Mutations in a minibinder designed against a DUF86 domain-containing protein

The target was a DUF86 domain-containing protein from Alphaproteobacteria.

Target sequence: MQSGKLPQVRLRHIIESIDGIIDATTGVSGREIAESFVLMRALERAIQIISEAAKELPAEMRALEPSVPWTDVIGIGNVLRHEYHRVREETLLAILTDELPVLRLAAVRLLAGIESQPR

Starting binder sequence: MSRAASERARRERRRPPGLEVRPDGSVVIPGGWAAALAEILGLPPSSPPERVVPLEEALRWLEEAIERLRGRPEHEALVAHFERLAEFLRQ

Structure prediction before any mutation:
Amino acid sequence: MQSGKLPQVRLRHIIESIDGIIDATTGVSGREIAESFVLMRALERAIQIISEAAKELPAEMRALEPSVPWTDVIGIGNVLRHEYHRVREETLLAILTDELPVLRLAAVRLLAGIESQPR
Amino acid sequence: MSRAASERARRERRRPPGLEVRPDGSVVIPGGWAAALAEILGLPPSSPPERVVPLEEALRWLEEAIERLRGRPEHEALVAHFERLAEFLRQ
Repeated sequence: MQSGKLPQVRLRHIIESIDGIIDATTGVSGREIAESFVLMRALERAIQIISEAAKELPAEMRALEPSVPWTDVIGIGNVLRHEYHRVREETLLAILTDELPVLRLAAVRLLAGIESQPR
Repeated sequence: MSRAASERARRERRRPPGLEVRPDGSVVIPGGWAAALAEILGLPPSSPPERVVPLEEALRWLEEAIERLRGRPEHEALVAHFERLAEFLRQ
């Protein structure tokens, strides 16, 4: 099993990217984030990384967390890569506060499930 | 179901995300954080996407979440985040 294809690597990328952007934005209002060139670029990049890692998870693993809107998570990354001008700041900010916290909890549960499996 | 609730929440709240302390001392907790805290605290899922609570209640939720997650290495960053938020709110 190659490290670049291991689900636990993808899950750690999701968790680390969420943690990084949450850390960078702690105590910063949404208006301040929207007005910051650096924070908005960091948010966009974090979401792209999260989206790509989610896309590379096995579908059966995504099915273990059906409350996560995986199609939307994966789809936003494609839009950011190919149609950047169509992604609104409000959408990115809503992802930060409305989607990422719950996704983080799900990613930790999935990672724990892998690490508890013998063989 | 969670997708439908999330979509309704996004349509109803087009506000700047982030933790906001209002002049009256209440705290606006964005919907994803409200849902995550409810899960950590073992509470029913939040029906409204965001919650507006007194400052003292927000601090109690953060402090209990910290206590429940403390000692779990997988949540160390989240604990640190909650500790920084609690410190910010106390100022």

All structures and outcomes below were predicted rather than measured, and real binding may differ.

1. The first mutant carried R84N in the binder's fourth helix, where the arginine had formed a salt bridge with target D23 and rested against T26. It ranked lower than the starting design, which remained the baseline. Asparagine still touched T26, but the salt bridge was gone, the binder moved, and its H81 no longer packed against T26. A short, neutral side chain was probably a poor partner for the aspartate.

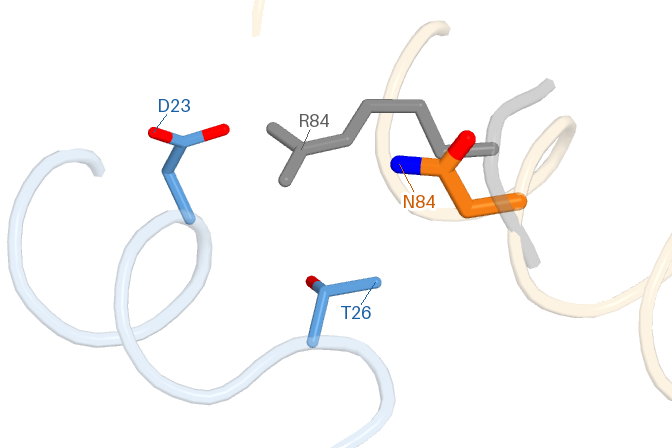
R84N beside target D23 and T26, with the old side chain in gray, the new one in orange and target residues in blue. Dashes in these pictures mark polar contacts in a single prediction; the discussion ignores those that don't recur across predictions.

2. G18Q added a side chain to a binder loop position that had made no lasting contact with the target. The ranking was essentially unchanged, and the mutation was not kept. Glutamine formed a hydrogen bond to target T25 as the binder repositioned, but such a bond may gain little when both partners could bond to water instead.

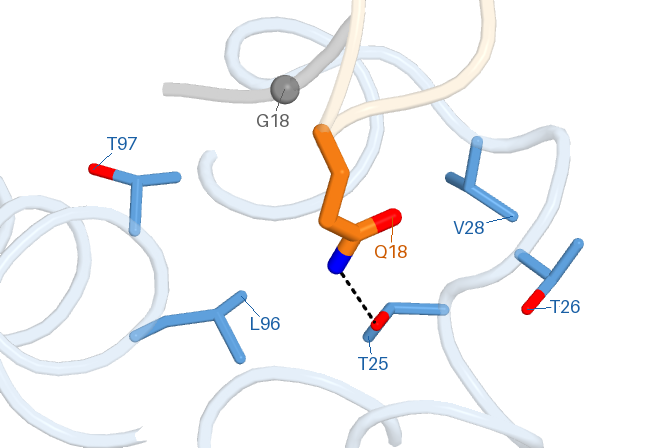
G18Q with target T25, T26, V28, L96 and T97.

3. R10V replaced an arginine in the binder's first helix that lay clear of the target. The mutant ranked level with the baseline and was set aside. Valine made no contact either, which likely explains the indifference.

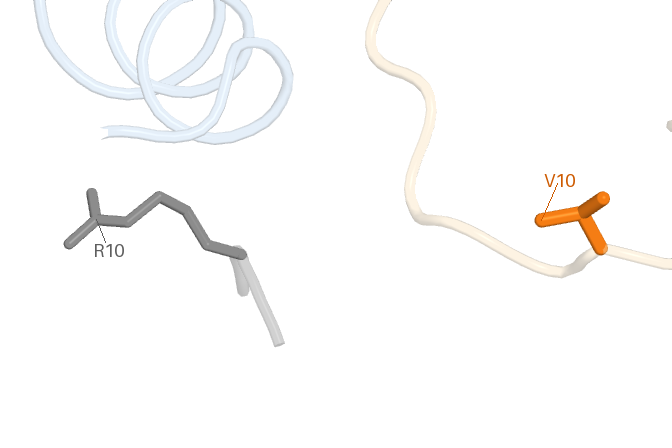
R10V, with the old binder superimposed on the new pose and no target residue near enough to draw.

4. L85M altered a fourth-helix leucine that had only grazed target T26. This was a poorer predicted binder. Methionine did not engage the target, and the binder settled differently, bringing its W33 against target T97. These contacts hardly account for the decline; the branched leucine may have supported the binder's own fold better.

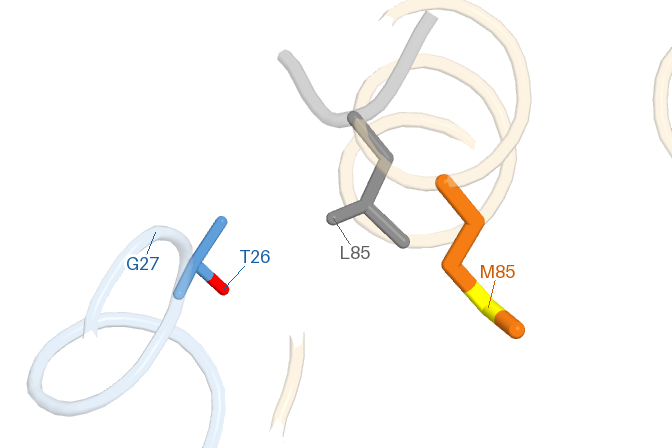
L85M near target T26 and G27.

5. In the same helix, A77L enlarged an alanine that lay against target D19. The mutant ranked lower. Leucine touched the same aspartate, but the binder was displaced, suggesting that a bulky hydrocarbon fitted poorly beside this charged residue.

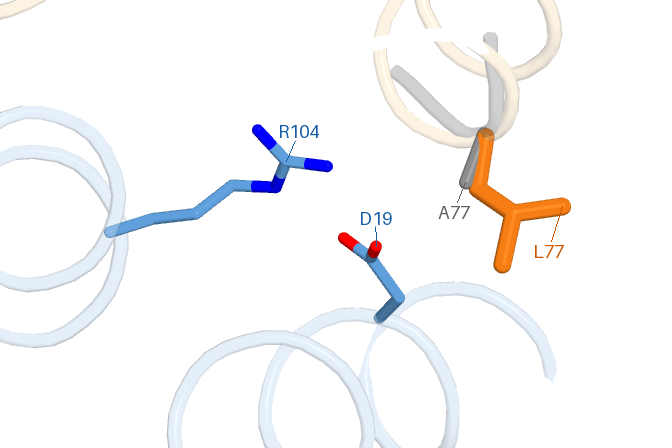
A77L with target D19 and R104.

6. R10H, G32M, W33Y and L85Q were introduced together. In the binder's second helix, G32 had made a backbone-to-backbone hydrogen bond with target T97, and W33 had nestled against I22 and P101; binder R10 and L85 had little or no contact. The result was a much poorer predicted binder, for which no reliable complex emerged. Crowding at position 32 and a smaller ring at 33 were plausible causes, but could not be separated from the other mutations.

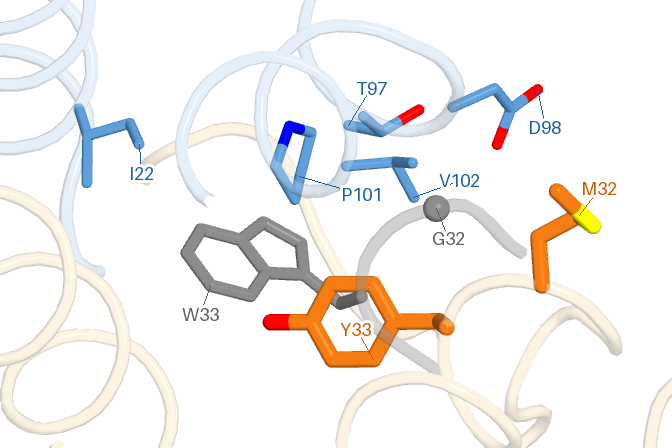
G32M and W33Y, overlaid on the earlier design's pose, with target I22, T97, D98, P101 and V102.

7. The next mutant combined R10D, R13Q, A36S and L78I. Binder R13 had formed a salt bridge with target D98, A36 had sat against P101 and L105, L78 had leaned on R104, and R10 had been free. It ranked far lower, and its position on the target was uncertain. Losing a charge pair, placing a hydroxyl on a nonpolar patch or reshaping the leucine could each have contributed.

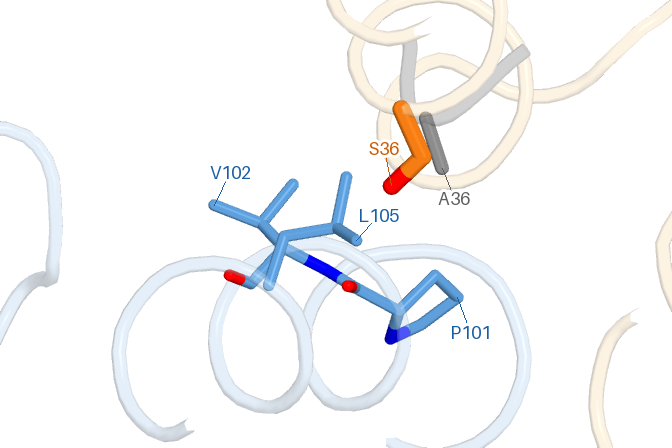
A36S with target P101, V102 and L105.

8. H81Q changed a fourth-helix histidine that had lain against target I22 and T26 and hydrogen-bonded to the latter. The ranking fell sharply. Glutamine retained the hydrogen bond and the I22 contact but lost the packing against T26. The flat ring therefore seemed to supply a fit that a flexible amide could not.

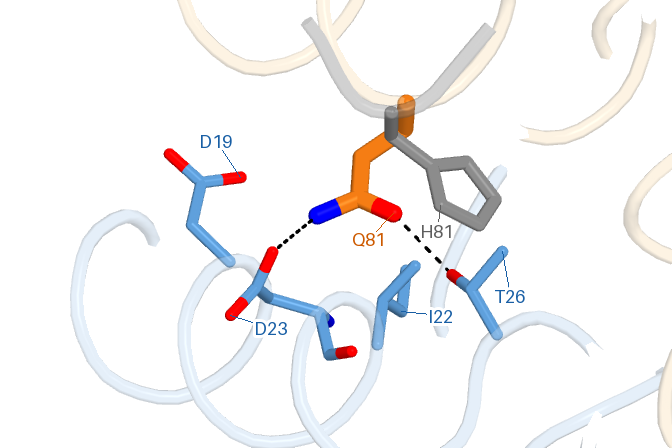
H81Q with target D19, I22, D23 and T26.

9. P30A, A35P, A77L and L85I came as a group. The binder's loop residue P30 had contacted target T97 and its A77 had met D19, while A35 and L85 had brushed V102 and T26, respectively. This mutant ranked far below the baseline and could not be placed with confidence. A77L had already been unfavorable alone, and proline may have distorted the second helix, although individual shares were unknown.

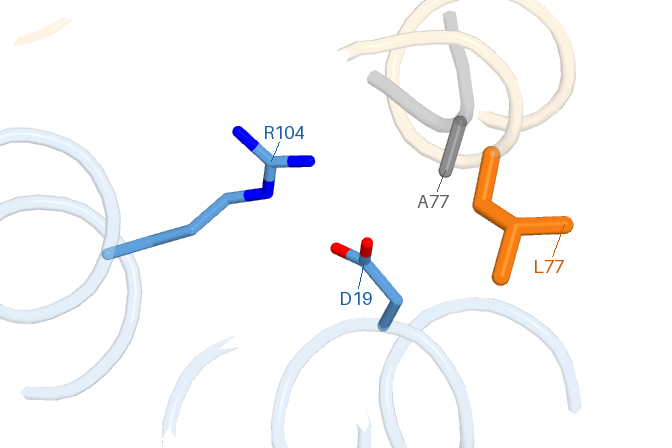
A77L with target D19 and R104.

10. G32S was tested singly, at the glycine whose backbone bonded to that of target T97. It made a much poorer predicted binder, with no dependable binding arrangement. The close approach of the two backbones probably left no room for even a small side chain, which would also fit the result of mutant 6.

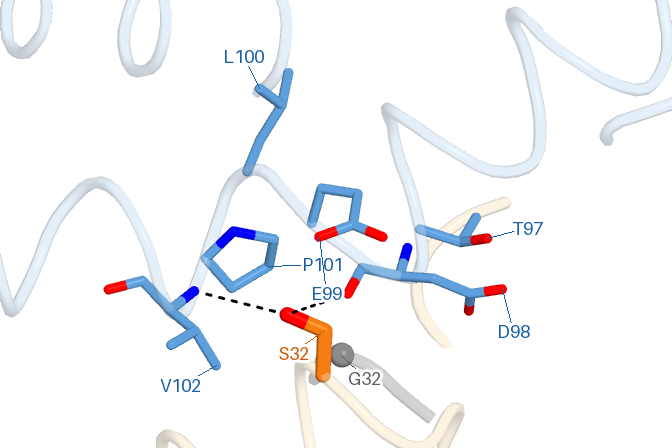
G32S with target T97, D98, E99, L100, P101 and V102.

11. P30R exchanged the loop proline resting on target T97 for arginine. The mutant ranked far lower, and its docking was unresolved. Although the acidic target D98 was nearby, a long, charged side chain may have been hard to accommodate here.

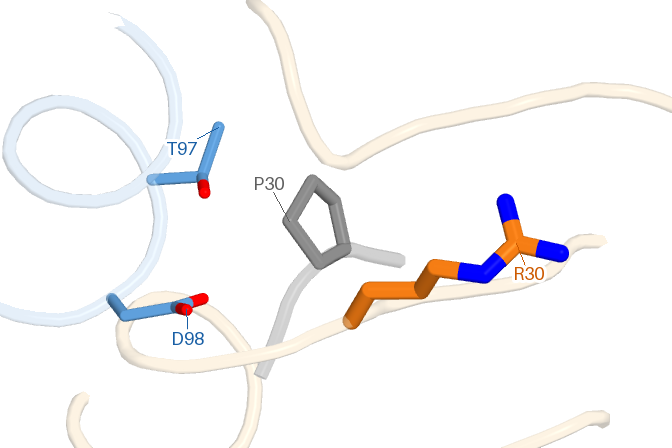
P30R near target T97 and D98.

12. G31R put an arginine at the start of the second helix, where the glycine backbone had hydrogen-bonded to target D98. This was a better predicted binder and became the baseline. The backbone bond persisted, and a change in the binder's seating brought its P17 against target T26. The arginine formed no salt bridge, so the benefit may have come from that repositioning or from general attraction to the aspartate.

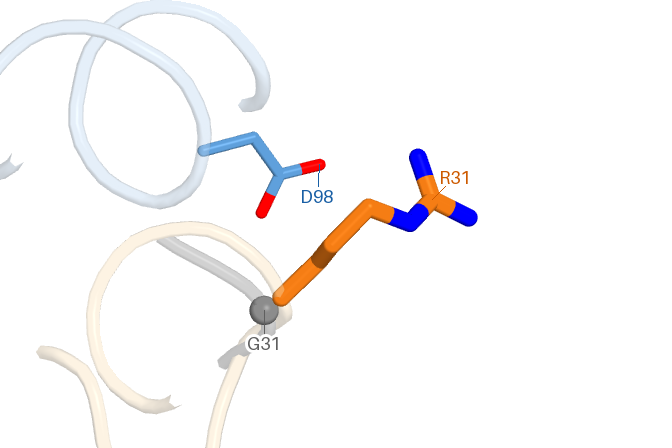
G31R beside target D98.

13. E39Q removed the charge from a second-helix glutamate that had lain across target L105 and formed a salt bridge with R109. The mutant ranked higher, and the baseline now carried both G31R and E39Q. Glutamine kept the L105 contact and hydrogen-bonded to R109. A neutral amide may have been easier to bury beside leucine while still satisfying the arginine.

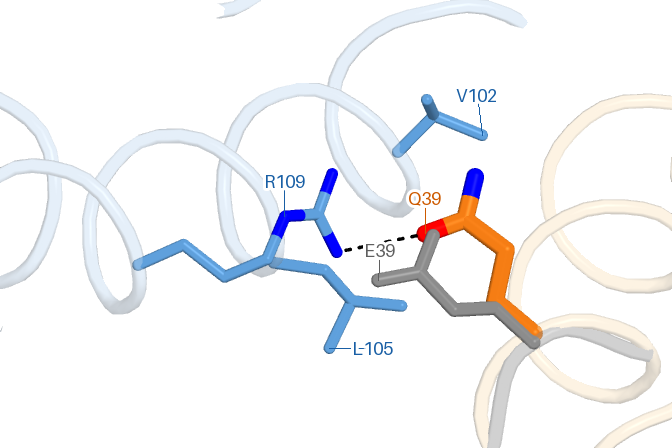
E39Q with target V102, L105 and R109.

14. R84K revisited the arginine that paired with target D23 and touched T26. The ranking hardly moved, and arginine was retained. Lysine preserved both interactions. Set against R84N, this suggested that reach and positive charge mattered more than the particular basic group.

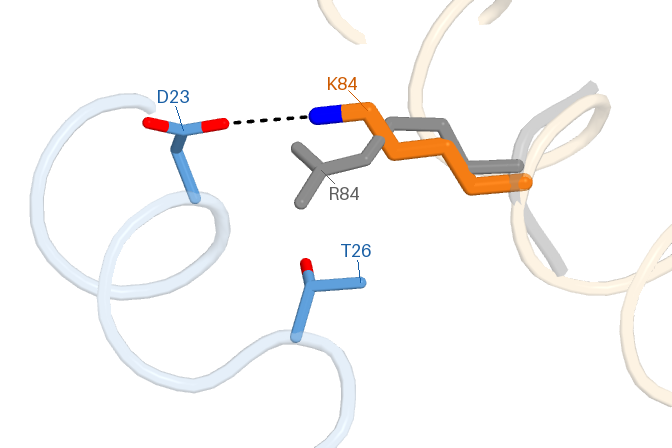
R84K with target D23 and T26.

15. P30A was next tried alone, shrinking the proline that touched target T97. The predicted binder was neither better nor poorer, so the baseline stood. Alanine maintained the contact, and binder P17 gained one with target L96. Given the result with arginine, compactness appeared to matter more than the proline ring.

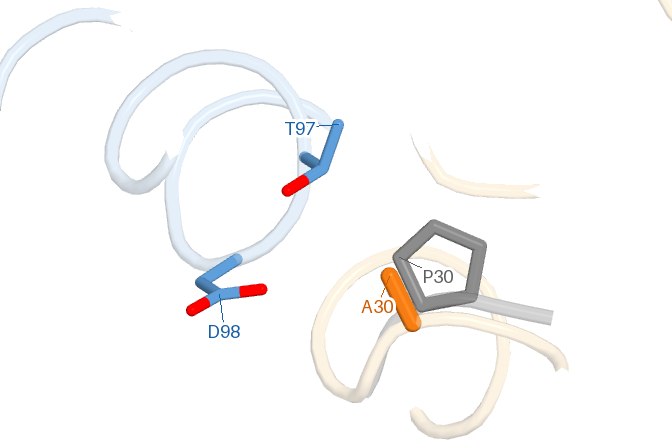
P30A near target T97 and D98.

16. R15Q, P16V, G18A and P30A were combined in the binder's loop regions. R15 had skimmed target G27 and S29, P16 had just reached G27, G18 had been out of contact, and P30 had met T97. The mutant ranked higher, and all four mutations entered the baseline. V16 now sat against target T26 and G27, Q15 lightly touched S29 and G30, A18 stayed free, and A30 still met T97. Binder P17 reached target L96, and binder R84 added a hydrogen bond to the D23 backbone. Closer packing by valine was a plausible source of the gain, though it was not tested alone.

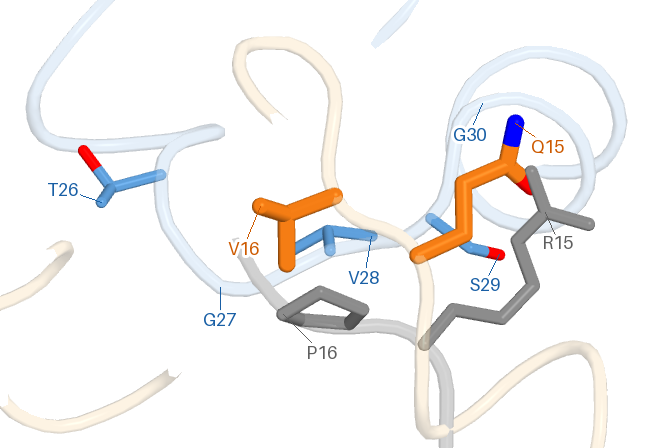
P16V and R15Q with target T26, G27, V28, S29 and G30.

17. A9G, Q15R, V16A and I40V followed. Binder A9 had been away from the target, Q15 had grazed S29 and G30, V16 had covered T26 and G27, and I40 had contacted L105. The outcome was a far poorer predicted binder. Positions 15 and 16 disengaged, G9 made no contact, and V40 still reached L105. Binder W33 gained target T97, but L78 parted from target R104 and R84 lost its bond to the D23 backbone. Weaker anchoring of the loop may have contributed, although no single mutation could be blamed.

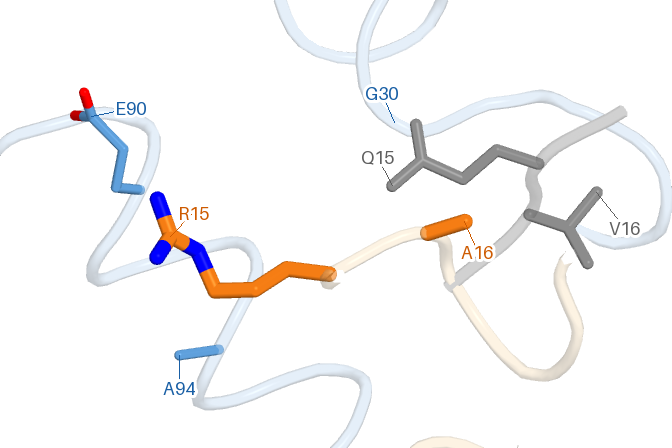
V16A and Q15R, with the old binder superimposed on the new pose, and target G30, E90 and A94.

18. Q39L replaced the glutamine that touched target L105 and hydrogen-bonded to R109. It ranked far lower and yielded no trustworthy complex. Leucine might have suited L105, but unlike glutamate or glutamine it offered R109 no polar partner, which was the likely drawback.

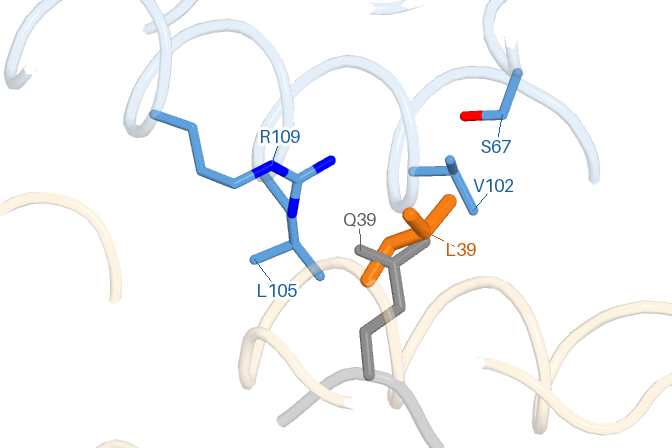
Q39L, overlaid on the earlier design's pose, with target S67, V102, L105 and R109.

19. E74I changed a loop glutamate whose backbone hydrogen-bonded to target R104 and which also touched V108. The mutant ranked about the same and was not adopted. Isoleucine kept both interactions, as was reasonable for a backbone bond and a nonpolar contact. Elsewhere, binder E12 came near the like-charged target E32, with no evident net cost.

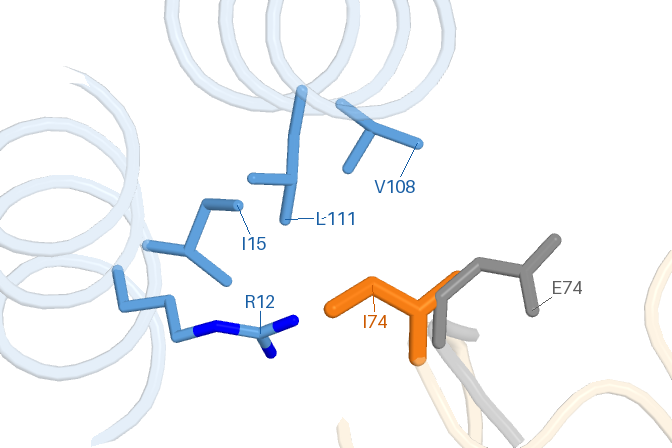
E74I with target R12, I15, V108 and L111.

The best design was mutant 16, carrying R15Q, P16V, G18A, P30A, G31R and E39Q. It was a far better predicted binder than the starting design, and its interface was modelled with confidence.

Final binder sequence: MSRAASERARRERRQVPALEVRPDGSVVIARGWAAALAQILGLPPSSPPERVVPLEEALRWLEEAIERLRGRPEHEALVAHFERLAEFLRQ

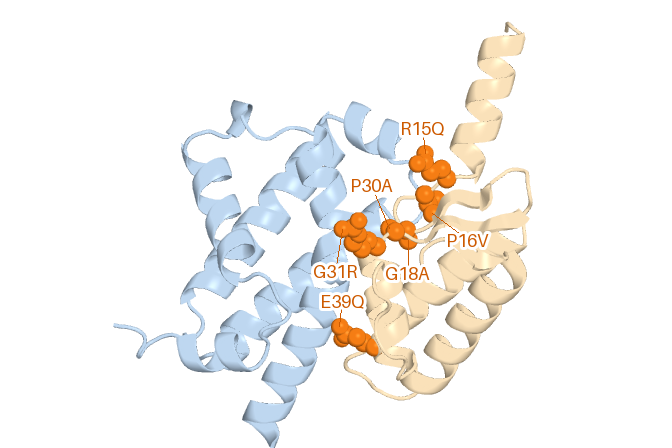
The final complex, with the target in pale blue, the binder in pale orange and side chains that differ from the start as orange spheres.

The predictions favored a binder that held the target with two helices and the adjoining loops. In the second helix, they favored glycine at 32 against the backbone of target T97, preceded by a compact residue at 30 and arginine at 31, although the final model showed no steady contact for that arginine. Binder W33, A36 and I40 covered the nonpolar surface of target I22, P101 and L105, but were never mutated singly. Position 39 called for a polar side chain able to reach target R109, preferably glutamine.

In the fourth helix, the predictions favored a small residue at 77 beside target D19, histidine at 81 against I22 and T26, a long basic residue at 84 for D23, and leucine over methionine at 85. Binder residues 74, 75 and 78 held target R104, the first two also touching V108, and position 74 tolerated isoleucine. Binder V16 and P17 extended the interface over target T25, T26, G27 and L96. The changes to avoid were a side chain at 32, arginine at 30, leucine at 39 or 77, loss of the ring at 81, and a short, neutral residue at 84.